# Mutating a minibinder against an acylphosphatase

An arginine stands at the center of this site on a Planctomycetota acylphosphatase, just past a glycine-rich loop and beside a tyrosine. A 91-residue minibinder lies across it, using its second and third helices and the loop between them.

Target sequence: MIVSKRVVYSGRVQGVGFRYATQELADGFAVAGYVRNLPNGQVEVVAQGAPEEVEAFLAAIARRMTGYIGETSVHDVPAEDFKGFRIRH

Starting binder: MKEEIKKEIKKVIKKIEKLIKGLKDERVREQVKDRLEDVEIMVDRPGNVDKDQVKSSLEQMKEFKKKASKENKEAGDLLDELKDLLKKFFR

In silico complex, binder last:
Amino acid sequence: MIVSKRVVYSGRVQGVGFRYATQELADGFAVAGYVRNLPNGQVEVVAQGAPEEVEAFLAAIARRMTGYIGETSVHDVPAEDFKGFRIRH
Amino acid sequence: MKEEIKKEIKKVIKKIEKLIKGLKDERVREQVKDRLEDVEIMVDRPGNVDKDQVKSSLEQMKEFKKKASKENKEAGDLLDELKDLLKKFFR
Repeated sequence: MIVSKRVVYSGRVQGVGFRYATQELADGFAVAGYVRNLPNGQVEVVAQGAPEEVEAFLAAIARRMTGYIGETSVHDVPAEDFKGFRIRH
Repeated sequence: MKEEIKKEIKKVIKKIEKLIKGLKDERVREQVKDRLEDVEIMVDRPGNVDKDQVKSSLEQMKEFKKKASKENKEAGDLLDELKDLLKKFFR
């Protein structure tokens, strides 16, 4: 079973190495997808994989970025054909 | 004084952006571009930047210098120059 989740982070999340940290964390989980900066100052993560892997990955992001994240929005989205976990510009 | 350093930072960023397009290692290319964007955000709004953020950015540039230099020594040298300029900007 594969889930795909779109997560939007608000707070002091741009300019702080969020995208790099997220991609490095993804190496420890069986997830695919991407992270990118949004024009409005938020950060978007799309993470796809087994439910347990996606949940653990998102929890790791929240722990790593403690103090930077103000709010988090999570939605289910359709699965896509991702190759690995990428930084999008 | 800071506006001169900021202008030089942006000049160096543009040079690095051109050079990294030729890197074969896609992950290194992505990571360097990401770092350049973060640096630009930092210098455009320096009042929002704390000391830990600067320290982390400087350490990451040392790592990216090593990675980029494997394929393009000039790109690595420019990343080192950018690191020094960023340090000077936030001193």

Every structure and binding change here is a computational prediction, with nothing measured at the bench. All mutations are in the binder, and each variant is built on and compared with the current lead, initially the starting design.

## R27M, Q31L, D34Q and Q53R

Binder R27 forms salt bridges with target E24 and D27, while Q31 hydrogen-bonds to target Q23 and E24. D34 pairs with the central arginine, target R19, and Q53 hydrogen-bonds to target R12 and G15. This variant's predicted affinity sinks far below the current lead's. No reliable pose emerges, and the blame cannot be assigned to any single mutation.

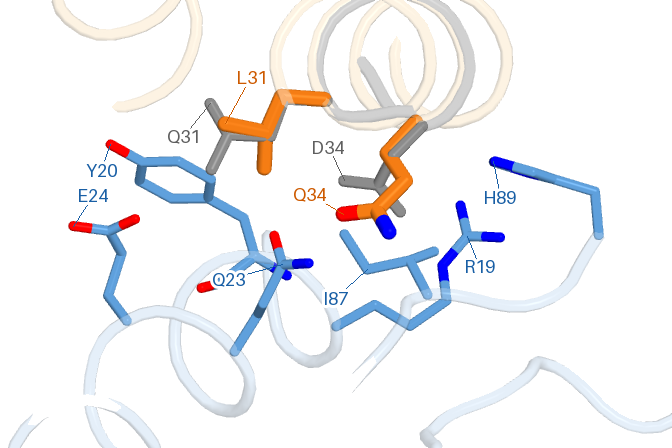
D34Q and Q31L, laid onto the earlier pose near target R19, Y20, Q23 and E24, with old side chains gray, new ones orange and target residues blue. These views use one predicted model apiece and draw its polar contacts as dashes; the description keeps to bonds found in a majority of the models.

## F64N

F64, in helix 3, rests against target Y20. When F64N is introduced, predicted binding is essentially unchanged. The asparagine only grazes Y20, suggesting that the aromatic contact adds little. The lead keeps F64.

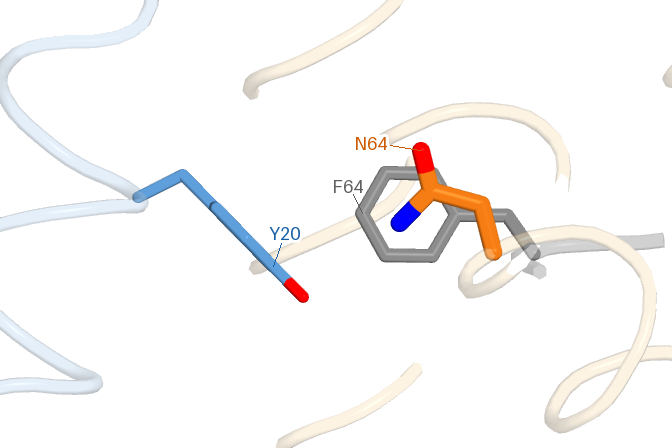
F64N beside target Y20.

## R35L

R35, in helix 2, brushes target G17. R35L makes for a binder predicted to be about as good as the current lead, and is not kept. Leucine finds no lasting partner, so this position seems peripheral.

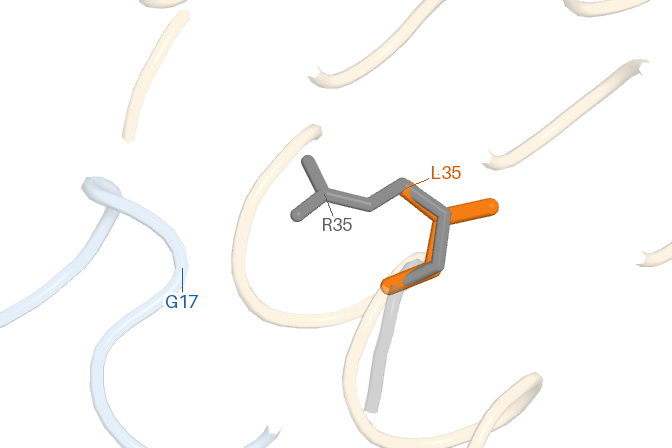
R35L beside target G17.

## E30I

E30, in helix 2, forms a salt bridge with target R86 and hydrogen-bonds to target Q23 and H89. The variant's predicted affinity falls below the current lead's. Isoleucine packs against target I87, and binder E63 gains a hydrogen bond to target Y20, but these apparently cannot replace the glutamate's charge pairing.

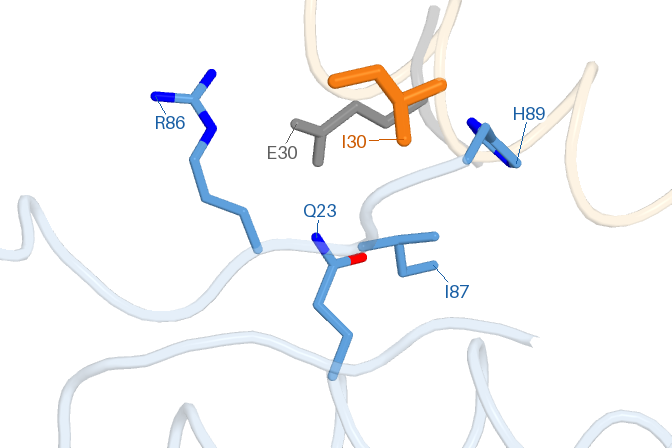
E30I among target Q23, R86, I87 and H89.

## D38S

D38, further along helix 2, pairs with target R19 and hydrogen-bonds to the backbone of target G17. With D38S in place, modelled binding is greatly weakened, and the binder has no dependable placement. This target loop normally cradles phosphate, so a carboxylate plausibly suits it in a way that a short, neutral serine cannot.

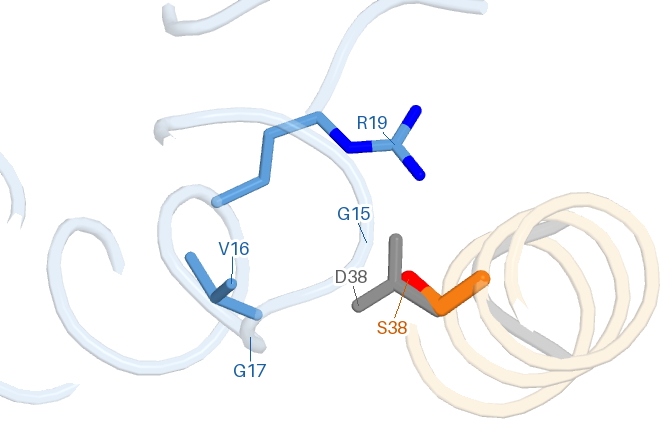
D38S, laid onto the earlier pose near target G15, V16, G17 and R19.

## E30T, K33R, R35K and Q60Y

Binder E30 pairs with target R86, K33 lies against target H89, R35 skims target G17, and Q60 rests on target Y20. Together these mutations make for a far worse predicted binder, with an uncertain pose. Losing E30's charge may contribute, although nothing here isolates it.

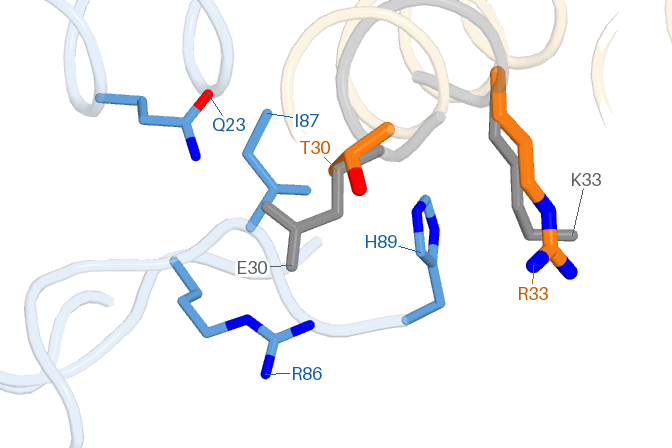
E30T and K33R near target Q23, R86, I87 and H89.

## Q60R

Q60, in helix 3, packs against target Y20. The Q60R variant's predicted affinity rises above the current lead's, and it becomes the new lead. Arginine packs on the same tyrosine. Its flat, charged tip may suit the aromatic ring, but the contacts alone do not explain the gain.

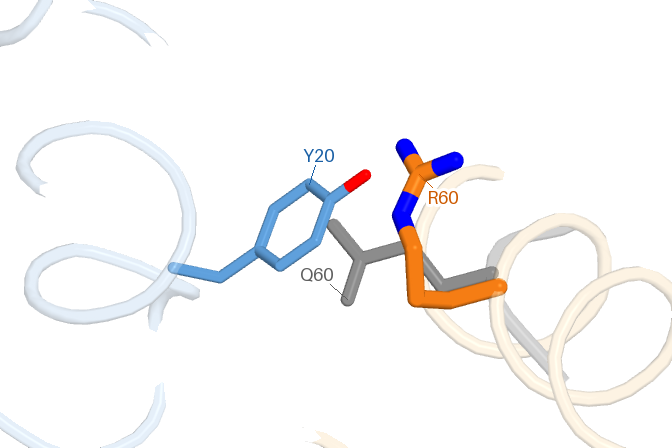
Q60R beside target Y20.

## Q53N

Q53, also in helix 3, hydrogen-bonds to target R12 and the G15 backbone and touches target V16. When Q53N is introduced, predicted binding improves, and the mutation joins Q60R in the lead. Asparagine keeps the bond to R12 and trades the others for a hydrogen bond to target Y68. The shorter amide may simply fit this spot better.

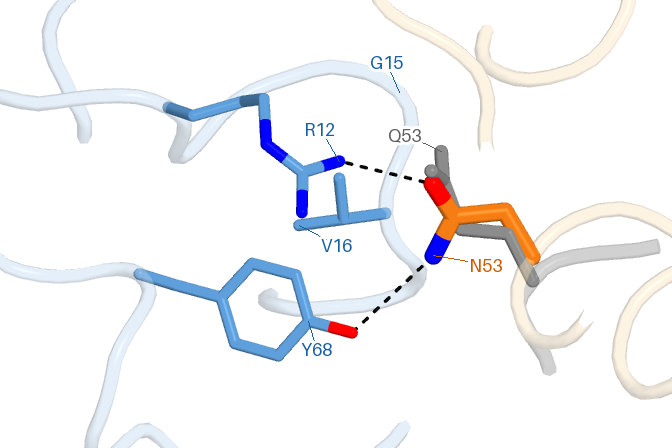
Q53N among target R12, G15, V16 and Y68.

## R27S, E30Q, D38Y and E63I

Binder R27 pairs with target E24 and D27, E30 with target R86, and D38 with target R19, while E63 just reaches target Y20. The combination makes for a much poorer predicted binder, without a credible pose. Removing so much charge pairing is a likely cause, and tyrosine may also crowd the target's loop.

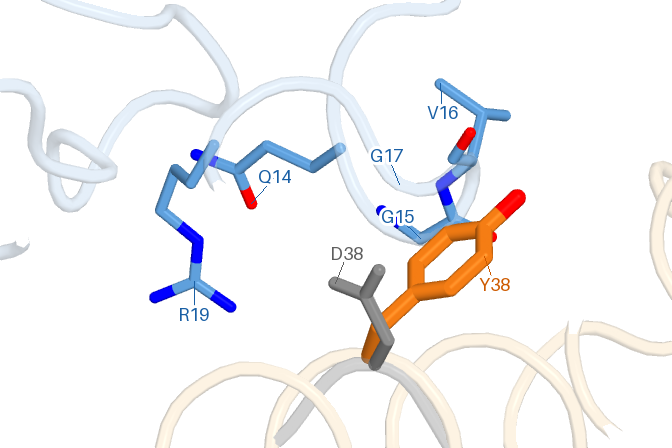
D38Y, laid onto the earlier pose near target Q14, G15, G17 and R19.

## K33L

K33, in helix 2, packs against target H89. The K33L variant's computed affinity drops below the current lead's. Leucine still packs on H89, and binder N53 gains contact with target V16, so the contacts offer no clear reason for the decline.

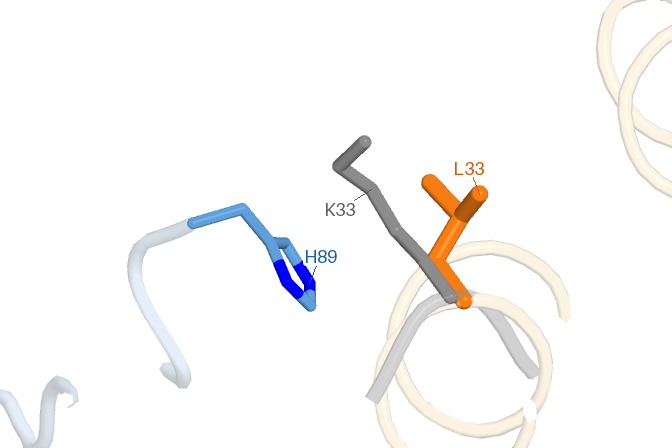
K33L beside target H89.

## E63K

E63, in helix 3, makes only glancing contact with target Y20. When E63K reverses its charge, predicted binding weakens. The lysine does hydrogen-bond to Y20, a reminder that an added contact need not improve a design. The cause of the loss is unclear.

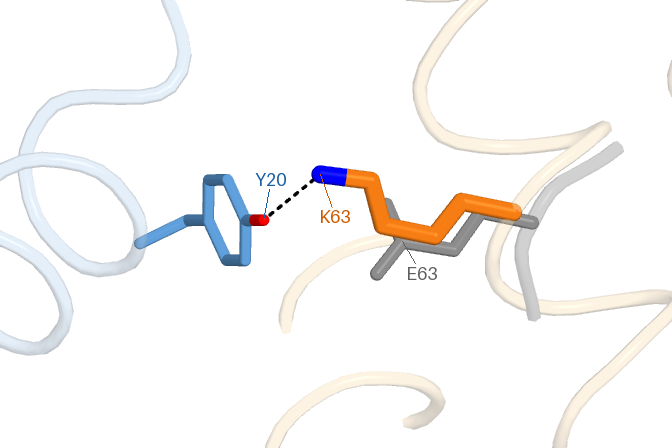
E63K beside target Y20.

## Q31T

Q31, in helix 2, packs on target Y20 and hydrogen-bonds to target Q23 and E24. Q31T makes for a far weaker predicted binder. Threonine still touches Y20 but is probably too short for those hydrogen bonds. Binder R27 also loses its salt bridge to E24 while gaining a bond to Q23, suggesting that positions 27 and 31 support each other.

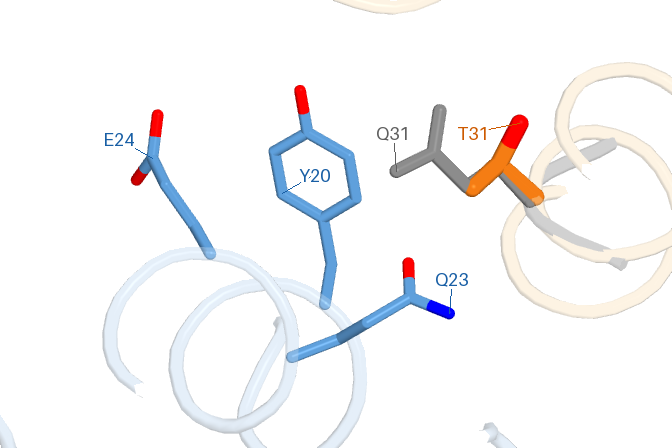
Q31T among target Y20, Q23 and E24.

## E30P, D38N, D50W and R60V

Binder E30, D38 and the loop residue D50 pair with target R86, R19 and R12, respectively, and R60 lies on target Y20. This variant's predicted affinity falls well below the current lead's, and no convincing complex forms. The target's arginines lose acidic partners and proline may distort helix 2, but these effects cannot be separated.

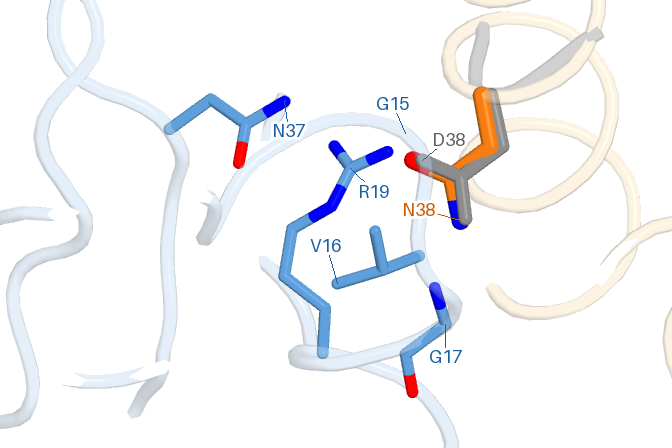
D38N, laid onto the earlier pose near target G15, G17, R19 and N37.

## R27H

R27, in helix 2, lies along target Q23 and pairs with target E24 and D27. With R27H introduced, modelled binding weakens sharply. Histidine, shorter and mostly neutral, scarcely reaches Q23 and forms no salt bridge. Binder Q31 also loses its hydrogen bonds to Q23 and E24, so arginine seems to organize this patch.

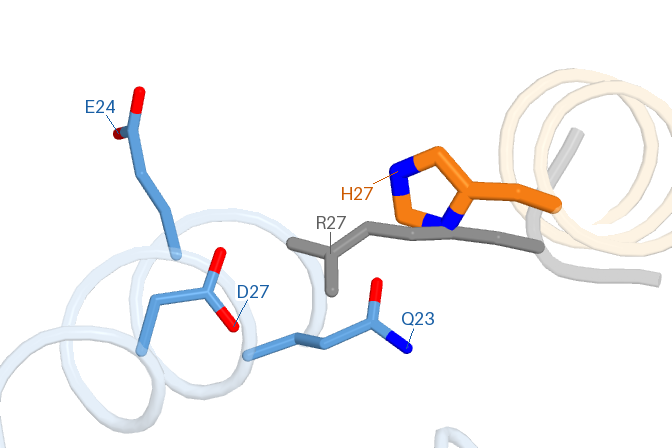
R27H near target Q23, E24 and D27.

## K33L, D34A, R60T and F64N

Binder K33 touches target H89, D34 pairs with target R19 and touches I87, and R60 and F64 rest on target Y20. These mutations make for a better predicted binder, and all four enter the lead.

L33 and T60 keep their positions' packing partners, while N64 only grazes Y20. A34 gives up the salt bridge but retains a backbone hydrogen bond to R19 and contact with I87. Binder E30 loses its bond to target Q23 and settles against I87. Perhaps R19 already has enough acidic partners in binder E37 and D38. Still, no mutation can take the credit: on earlier leads, K33L alone was predicted to hurt and F64N to change little.

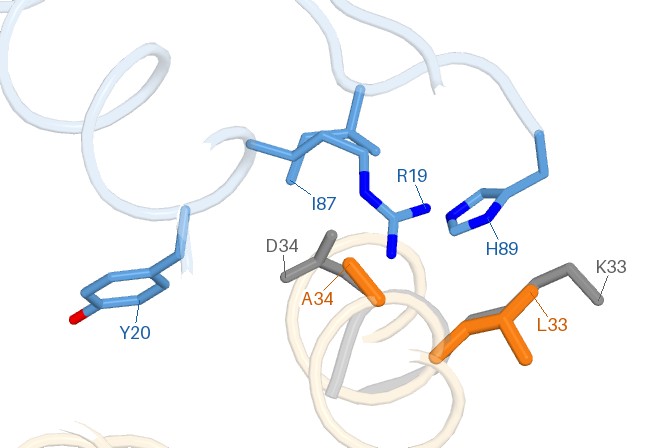
D34A and K33L near target R19, Y20, I87 and H89.

## R27N

Binder R27 still pairs with target E24 and D27. The R27N variant's predicted affinity sinks far below the current lead's. Asparagine hydrogen-bonds to target Q23, but the salt bridges disappear, along with binder Q31's bond to E24. As with histidine, the likely shortfall is in reach and positive charge.

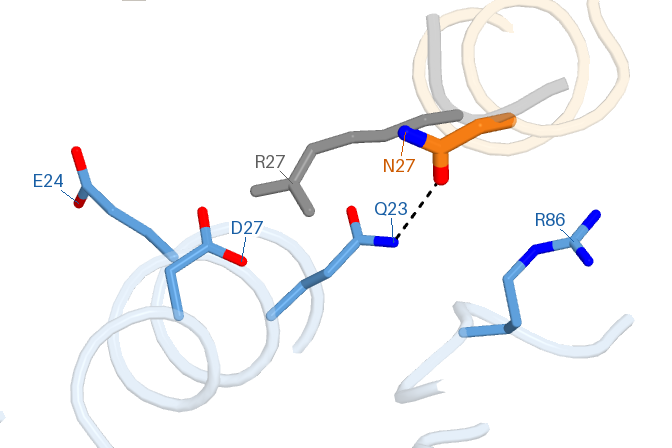
R27N near target Q23, E24, D27 and R86.

## What this target wants from a binder

The best design carries K33L, D34A, Q53N, Q60T and F64N relative to the start, and its predicted binding is far better, with a confidently modelled interface.

Final binder: MKEEIKKEIKKVIKKIEKLIKGLKDERVREQVLARLEDVEIMVDRPGNVDKDNVKSSLETMKENKKKASKENKEAGDLLDELKDLLKKFFR

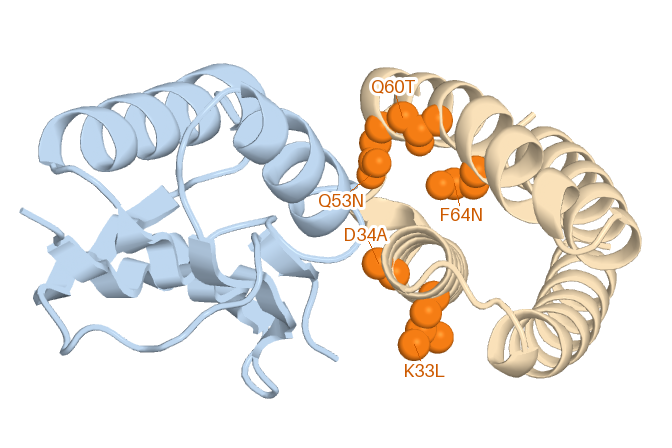
The final complex, with the target pale blue, the binder pale orange and side chains that differ from the start as orange spheres.

The predictions favor a polar core on helix 2. Binder position 38 calls for a carboxylate facing target R19 and the glycine-rich loop, and position 27 for a long, positive side chain reaching target E24 and D27. Position 31 prefers an amide long enough for target Q23 and E24, and position 30 an acid near target R86. Binder E26, E37 and D50 also pair with target arginines, though none is tested alone.

On helix 3, the predictions favor asparagine over glutamine at position 53. Binder positions 35 and 64 appear tolerant, and L33, A34 and T60 are supported only in combination. The changes to avoid are shortening or neutralizing R27 or D38, shortening Q31, making E30 hydrophobic and placing lysine at position 63.